The target was a porin family protein from Rhodobacterales, or possibly one domain of it. Its site was a largely hydrophobic face of β-strands, bordered by loops and a helical stretch near the N-terminus.

Target sequence: MKRIALASGLALALSAPALQADPAFGLGVSYVFGGGTSDVAIGARAFSDDTPHEGVVSLGLDYKLGSQSLRPNIGAAYLDDDVYGDVSLGYDFGTKGVDFGVGLGGWGN

The starting point was a 69-residue minibinder that laid two helices across this face.

Starting sequence: NNHHEEDEKKVKEAFAKAFEVPAKGYVEIEEAVEKARKEGKSEEEIEEIVAKIMAKLLEQLEEILAPLA

Backbone model:
């Protein structure tokens, strides 16, 4: 159950009131780099605002296809009408390292 | 014309800071993880350190981006 403590701490810290007000959700793909090896990930995002054409804060969870591991992440995103683009900083539980991601996907709420 | 330029400048500065936070956060996390491993800390201790840094970075991003929302 030791992993529950990290996930709980991260979830509590990332549940700031601004992130909980009028959230939006997305699904997409990311190119992940900077952790020693590049990878491709699929994942979900929660955004701090659901107003299109704005910059928002993101909280996400990725599954990296190469390393086959989970990568919780935070970042900044731009919401267009039905697509988003983002940059993220994540920590990969499998490779046990930090990395960056750039991603694109669809969003809605 | 001058007030349009100043408004654009403030928006550009906010976005620049929003991208800068993850870039500096990467370095901060890398250094903290490296130090913790050299000190012999457990994986759970390292993950806690990372979570605390990520929470701080998220809060910084929220402060920078809130005026744009």
């Amino acid at each position: 159950m030791k992993r529950i403590a990290l996930a709980s701490g991260l979830a509590l810290a990332l549940s700031a009131p601004a992130l909980q007000a009028d959230p939006a959700f997305g699904l997409g793909v990311s190119y992940v780099f900077g952790g020693g090896t590049s990878d491709v990930a699929i994942g979900a995002r929660a955004f701090s605002d659901d107003t299109p054409h704005e910059g928002v804060v993101s909280l996400g969870l990725d599954y990296k296809l190469g390393s086959q591991s989970l990568r919780p992440n935070i970042g900044a995103a731009y919401l267009d009408d039905d697509v988003y683009g983002d940059v993220s900083l994540g920590y990969d539980f499998g490779t046990k390292g930090v990395d960056f991601g750039v991603g694109l996907g669809g969003w809605g709420n | 014309n001058n007030h349009h330029e100043e408004d654009e400048k403030k928006v550009k500065e906010a976005f620049a800071k929003a991208f800068e936070v993850p870039a500096k956060g990467y370095v901060e996390i890398e250094e903290a993880v490296e130090k913790a491993r050299k000190e012999g800390k457990s994986e759970e201790e390292i993950e806690e350190i990372v979570a605390k840094i990520m929470a701080k970075l998220l809060e910084q991003l929220e402060e920078i981006l809130a005026p744009l929302a």

Every structure and binding effect described here was computed, and none was measured. Each variant was made from the best design so far, which we will call the template, and compared with it.

## Variant 1: Glu47→Arg

We began in binder helix 2, where Glu47 grazed the target's Tyr91 and Phe93. When Glu47→Arg was set against the template, its predicted binding was indistinguishable. Arginine rested against Phe93, but neither that contact nor the reversed charge seemed to matter much, and glutamate stayed.

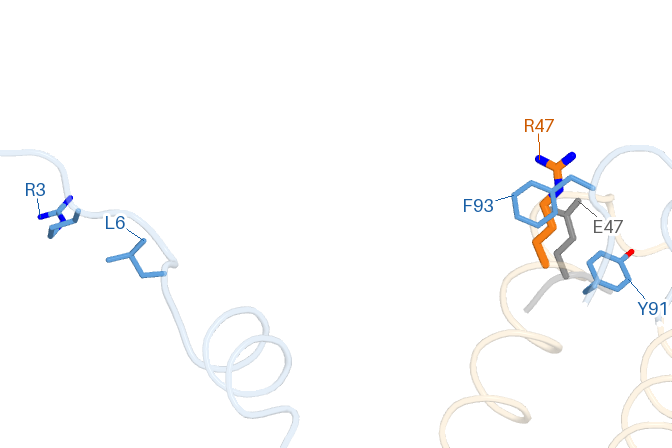
Glu47→Arg near the target's Tyr91 and Phe93, with the old side chain gray, the new one orange and target residues blue. Throughout, dashed lines are the polar contacts of just the one model drawn; some don't hold up in repeat predictions, and the text doesn't count them.

## Variant 2: Pro22→Met

Pro22, in binder helix 1, only brushed the target's Leu89 and Phe100. In the Pro22→Met variant, predicted recognition of the target was greatly improved. Methionine lay along target Val87, Ser88 and Leu89, and binder Phe15 gained contact with target Tyr78. The longer nonpolar chain probably filled space that proline could not reach, and removing a proline may also have steadied the helix. This became the template.

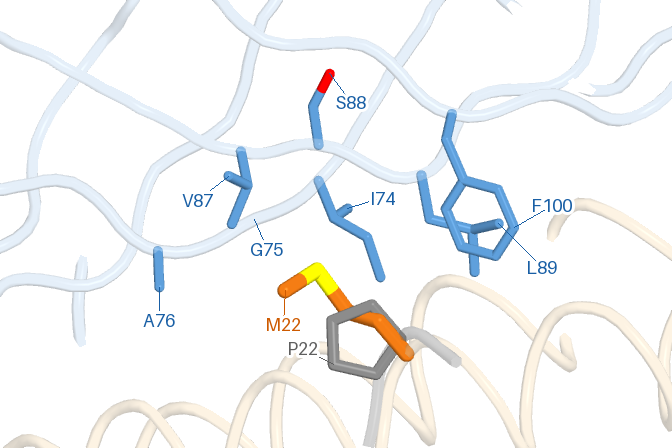
Pro22→Met beside the target's Val87, Ser88, Leu89 and Phe100.

## Variant 3: Leu57→Trp

Leu57, in binder helix 2, sat against the target's Ile74. For Leu57→Trp, the computed result was a large loss of binding relative to the template. The binder could no longer be placed reliably, which suggested too little room for an aromatic side chain here. Leucine was kept.

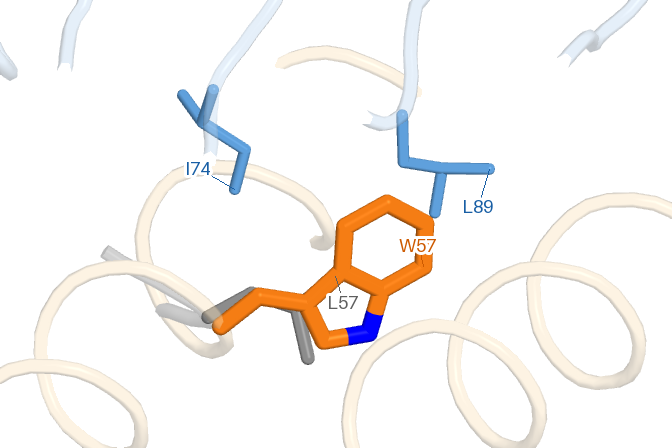
Leu57→Trp with the target's Ile74 and Leu89.

## Variant 4: Val33→Trp

Val33, in binder helix 1, lightly touched the target's Tyr91. Set against the template, Val33→Trp was predicted to bind far more weakly and was discarded. No dependable complex emerged. Whatever space lay beside valine, it apparently did not suit a broad, rigid indole ring.

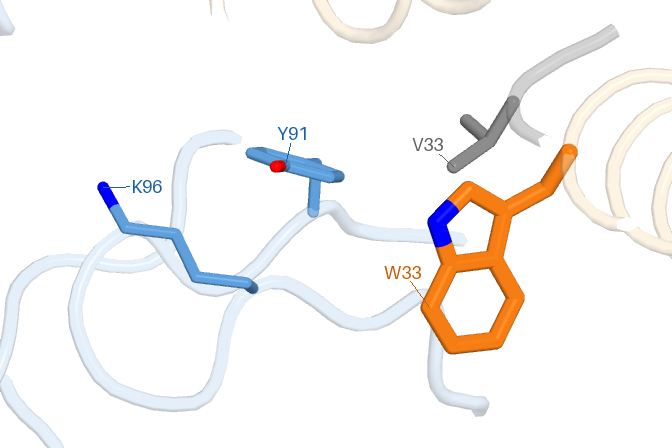
Val33→Trp near the target's Tyr91 and Lys96.

## Variant 5: Glu44→Asn

Glu44, in binder helix 2, had touched the target's Lys2 at the start but had no lasting partner in the template. With Glu44→Asn, modelled recognition equalled that of the template. Asparagine found no partner either, so the charge seemed dispensable. The template was unchanged.

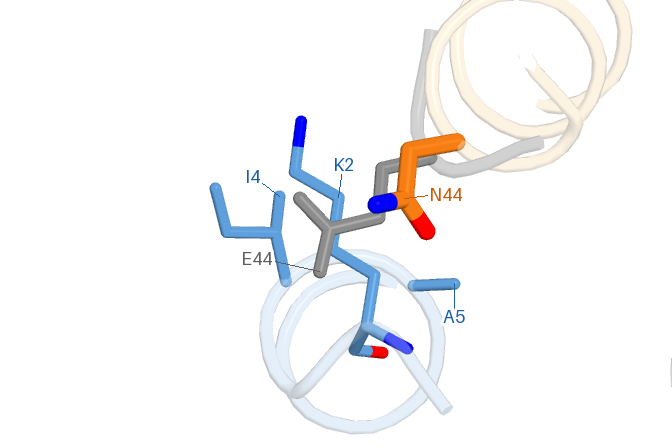
Glu44→Asn near the target's Lys2, Ile4 and Ala5.

## Variant 6: Leu58→Phe

Leu58, in binder helix 2, lay against the target's Val57 and Ile74. For Leu58→Phe, the predicted result was binding on a par with the template. Phenylalanine preserved those contacts and reached target Ala13. There appeared to be room for a ring but no clear reward, so leucine remained.

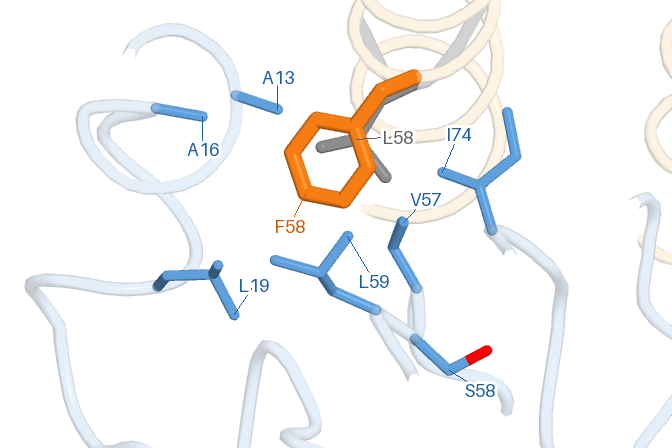
Leu58→Phe among the target's Ala13, Val57 and Ile74.

## Variant 7: Ile29→Trp

Ile29, in binder helix 1, rested on the target's Val98. Compared with the template, Ile29→Trp was far inferior in predicted binding, and its position on the target became uncertain. Isoleucine probably made a snug nonpolar fit that tryptophan overcrowded, and it was retained.

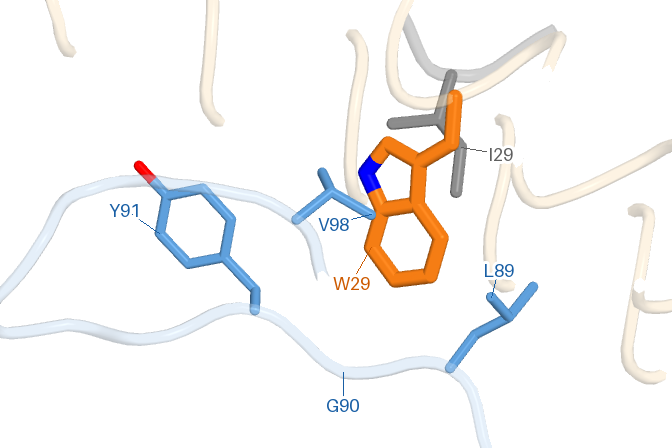
Ile29→Trp with the target's Leu89, Tyr91 and Val98.

## Variant 8: Val50→Thr

Val50, in binder helix 2, leaned against the target's Tyr91. In the Val50→Thr variant, computed recognition was poorer than in the template, so valine stayed. Threonine still touched Tyr91. It has nearly the same shape, with a hydroxyl replacing a methyl, so the likely cost was putting a polar group in a nonpolar contact.

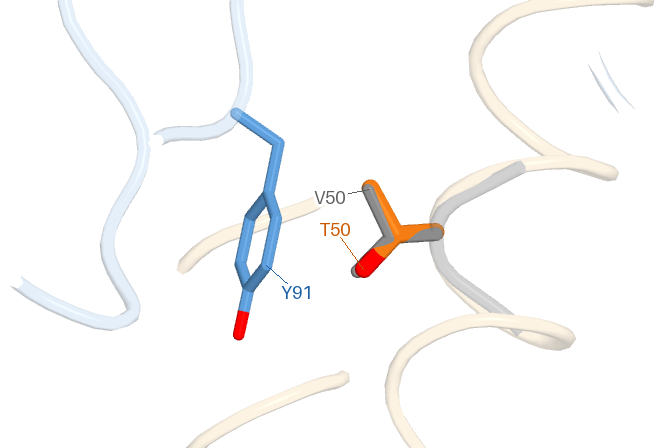
Val50→Thr against the target's Tyr91.

## Variant 9: Met54→Lys

Met54, in binder helix 2, contacted the target's Asn73 and Ile74. For Met54→Lys, the outcome was a steep loss in predicted binding, and no trustworthy docked arrangement was found. Lysine is similarly long and flexible, but burying its charge beside Ile74 would probably be costly. Methionine was kept.

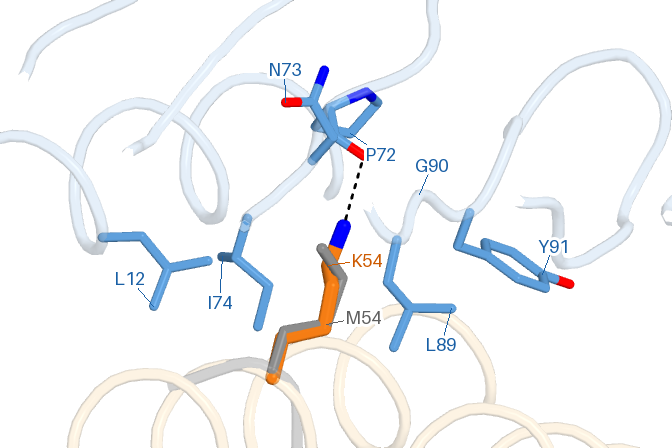
Met54→Lys near the target's Asn73, Ile74 and Leu89.

## Variant 10: Lys52→Glu

Lys52, in binder helix 2, made no persistent contact with the target. Against the template, Lys52→Glu showed no distinguishable change in modelled binding and was not adopted. Glutamate was likewise unengaged. Binder Leu61 picked up target Ile74 while binder Leu58 lost target Val57, a rearrangement with no evident net effect.

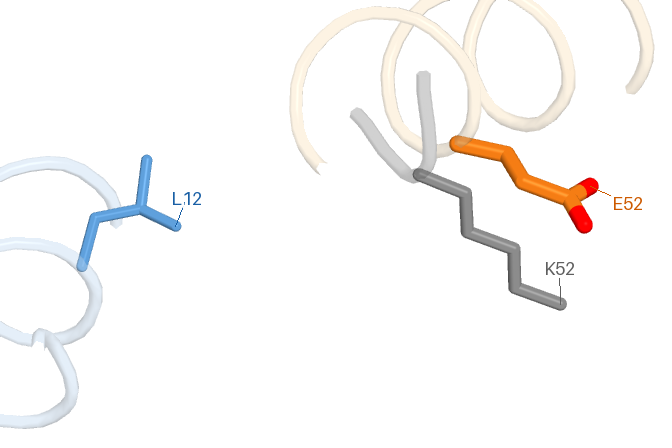
Lys52→Glu with the target's Leu12.

## Variant 11: Tyr26→Gln

Tyr26, in binder helix 1, hydrogen-bonded to the backbone of the target's Gly34 and nestled among Gly34, Leu89, Val98 and Phe100. With Tyr26→Gln, predicted recognition fell below that of the template. Glutamine kept the hydrogen bond and most of the neighbours, though not the packing against Gly34, and binder Met22 reached target Phe100. The loss suggested that tyrosine's nonpolar surface counted for more than its hydrogen bond. Tyrosine stayed.

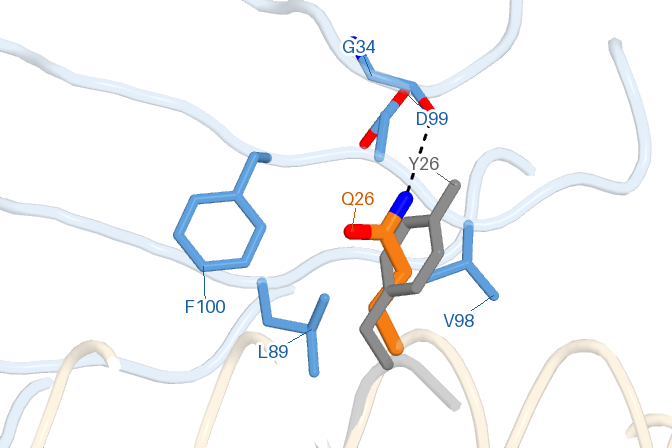
Tyr26→Gln among the target's Gly34, Leu89, Val98 and Phe100.

## Variant 12: Val11→Arg

Val11, early in binder helix 1, touched the target's Tyr78. For Val11→Arg, the computed result was a gain in binding, and this variant became the template. Arginine also touched Tyr78, so the contacts alone did not explain the gain. Its long, polar-tipped chain may have suited this edge of the site, near target His53 and Glu54.

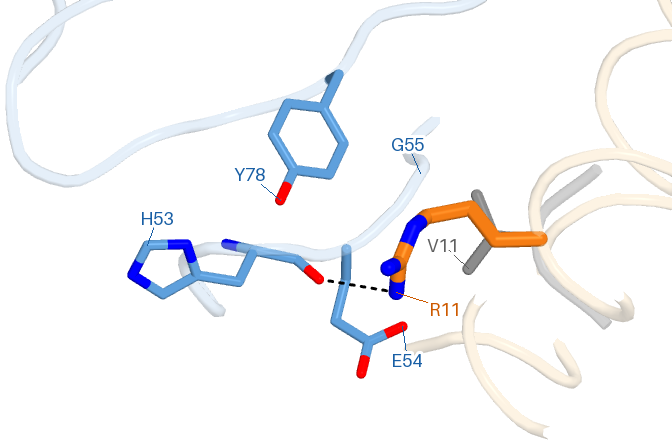
Val11→Arg near the target's His53, Glu54 and Tyr78.

## Variant 13: Met54→Arg + Leu61→Gln + Leu65→Phe

These substitutions all fell in binder helix 2. Met54 had touched target Asn73 and Ile74, Leu61 target Val57 and Gly75, and Leu65 target Val56, Val57 and Ala76. Set against the template, the variant was predicted to bind far worse and was dropped. Its placement was unresolved. No single substitution could be blamed, although arginine echoed the earlier charge at position 54 and glutamine made another nonpolar contact polar.

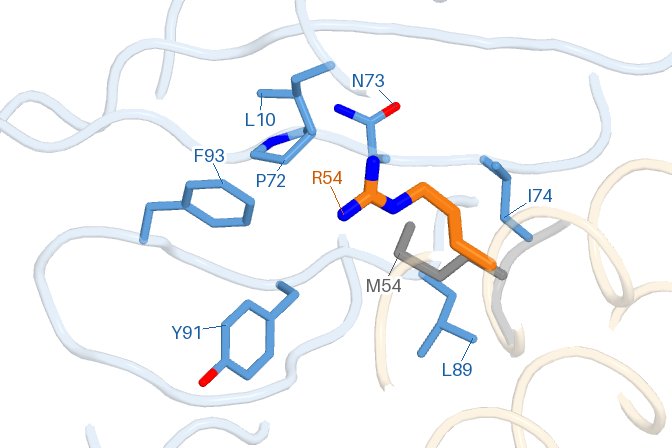
Met54→Arg near the target's Asn73, Ile74 and Leu89, with the variant laid onto the earlier design's pose.

## Variant 14: Met22→Phe + Ala23→Met + Met54→Tyr

Binder Met22 lay along target Gly75, Val87, Ser88 and Leu89, binder Ala23 skimmed target Phe100, and binder Met54 met target Asn73 and Ile74. With all three replaced, modelled recognition was much poorer than in the template, and no reliable binding mode appeared. Each replacement added bulk, so crowding was plausible, though the effects could not be separated. None was carried forward.

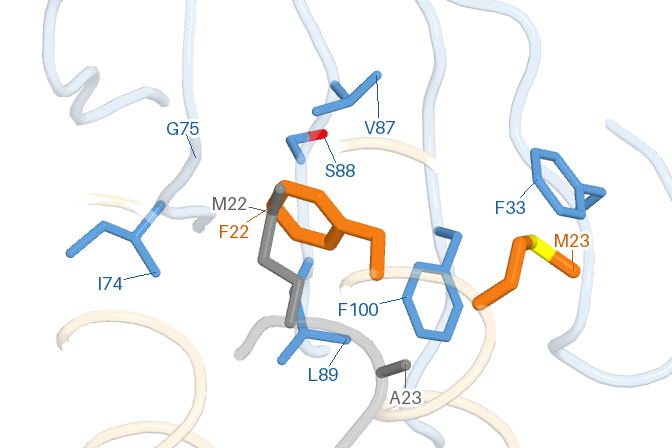
Met22→Phe + Ala23→Met near the target's Val87, Leu89 and Phe100.

## Variant 15: Ile29→Lys + Glu30→Asp + Leu65→Phe

Binder Ile29 pressed against target Val98, which binder Glu30 only grazed, while binder Leu65 covered target Val56, Val57 and Ala76. For this combination, the predicted result was a large loss of binding, and the template stood. The complex could not be modelled with confidence. A charge in place of Ile29 was a reasonable suspect, but was not tested alone.

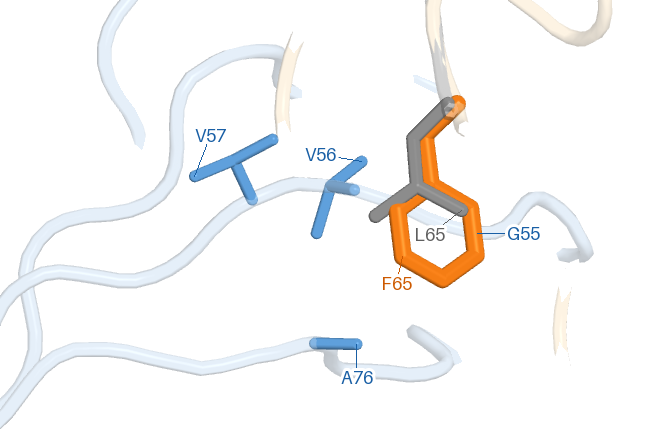
Leu65→Phe near the target's Val56, Val57 and Ala76, with the variant laid onto the earlier design's pose.

## Variant 16: Glu30→Asn + Val33→Met + Glu62→Tyr

Binder Glu30 and Val33 had marginal contacts with target Val98 and Tyr91, respectively, and binder Glu62 lay against target Val57. Compared with the template, this variant was superior in predicted binding and replaced it.

Asn30 remained marginal, Met33 settled against target Val98, and Tyr62 spanned target Ser48 and Val57. Binder Arg11 and Glu47 gained contact with target Glu54 and Tyr91, respectively, while binder Tyr26 lost target Asp99. Flexible methionine may have fitted where tryptophan could not, and tyrosine probably suited Val57 better than a carboxylate, but the credit belonged to the set.

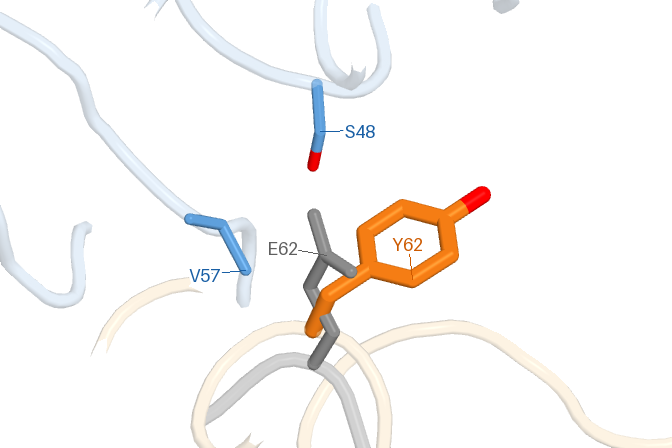
Glu62→Tyr beside the target's Ser48 and Val57.

## Variant 17: Leu57→Phe

Binder Leu57 still sat against the target's Ile74. In the Leu57→Phe variant, computed recognition was poorer than in the template. The ring made only glancing contact with Ile74. Binder Met33 gained target Tyr91, but binder Arg11 lost target Glu54 and binder Met22 lost target Gly75. As with tryptophan, though less severely, a ring seemed to disturb the fit, so leucine stayed.

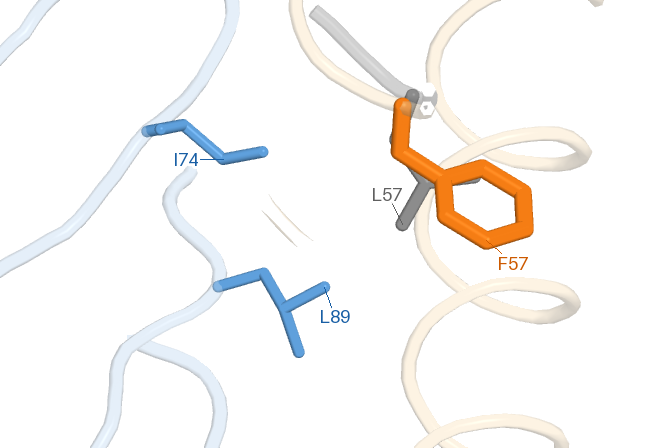
Leu57→Phe with the target's Ile74 and Leu89.

## Variant 18: Tyr26→Met + Glu48→Phe + Leu65→Phe

Binder Tyr26 held its hydrogen bond to target Gly34 amid Leu89, Val98 and Phe100. Binder Glu48 had no steady partner, and binder Leu65 covered target Val56, Val57 and Ala76. For this variant, the predicted result was parity in binding, so the template was retained.

Met26 lost Gly34 but kept the hydrophobic neighbours and added target Asp99. Phe48 stayed unengaged, Phe65 added target Gly55, and binder Met22 lost target Gly75. This fitted the idea that nonpolar surface mattered most at position 26, although the substitutions could have offset one another. It also made Phe65 an unlikely sole cause of the earlier losses.

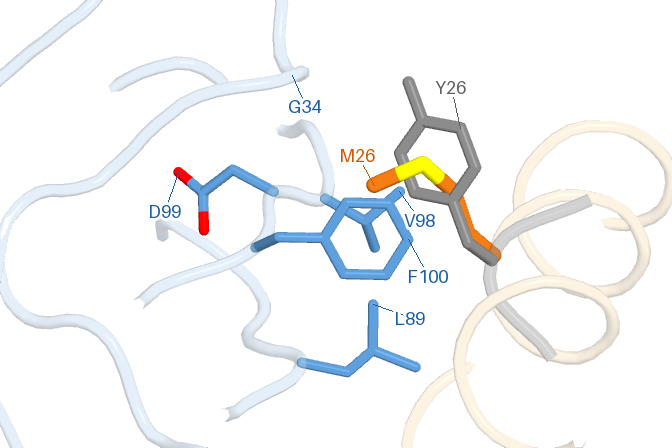
Tyr26→Met among the target's Gly34, Leu89, Val98 and Phe100.

## The overall best design

Variant 16 finished best, carrying Val11→Arg + Pro22→Met + Glu30→Asn + Val33→Met + Glu62→Tyr. It was predicted to bind far better than the starting design, with a confidently modelled interface.

Final sequence: NNHHEEDEKKRKEAFAKAFEVMAKGYVEINEAMEKARKEGKSEEEIEEIVAKIMAKLLEQLYEILAPLA

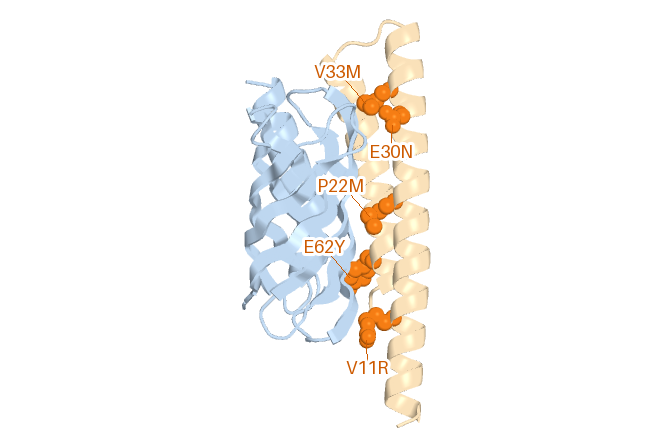
The whole final complex, with the target pale blue, the binder pale orange and side chains that differ from the start as orange spheres.

What, then, did this target want? The predictions favored a well-fitted nonpolar core. On binder helix 1, that meant methionine at 22 along target Val87 and Ser88, a large nonpolar surface such as tyrosine's at 26, and isoleucine at 29 against target Val98. On helix 2, it meant valine at 50 against target Tyr91, with methionine at 54 and leucine at 57 against target Ile74. Binder Phe15, Phe19, Leu58, Leu61 and Leu65 extended the modelled patch, and Met33 and Tyr62 were favored as part of a set.

Charged side chains sat around the rim. In the final model, binder Arg11 and Arg37 hydrogen-bonded to the backbones of target His53 and Lys96, respectively, and binder Glu43 formed salt bridges with target Arg3 and Lys96. Of these, only Arg11 had been tested. Changes of charge at binder positions 44, 47 and 52 made little predicted difference.

The predictions argued against tryptophan at binder positions 29 and 33, aromatic rings at 57, glutamine at 26, threonine at 50 and lysine at 54. They favored filling gaps with flexible nonpolar side chains while preserving the size and hydrophobicity of those that already fitted closely.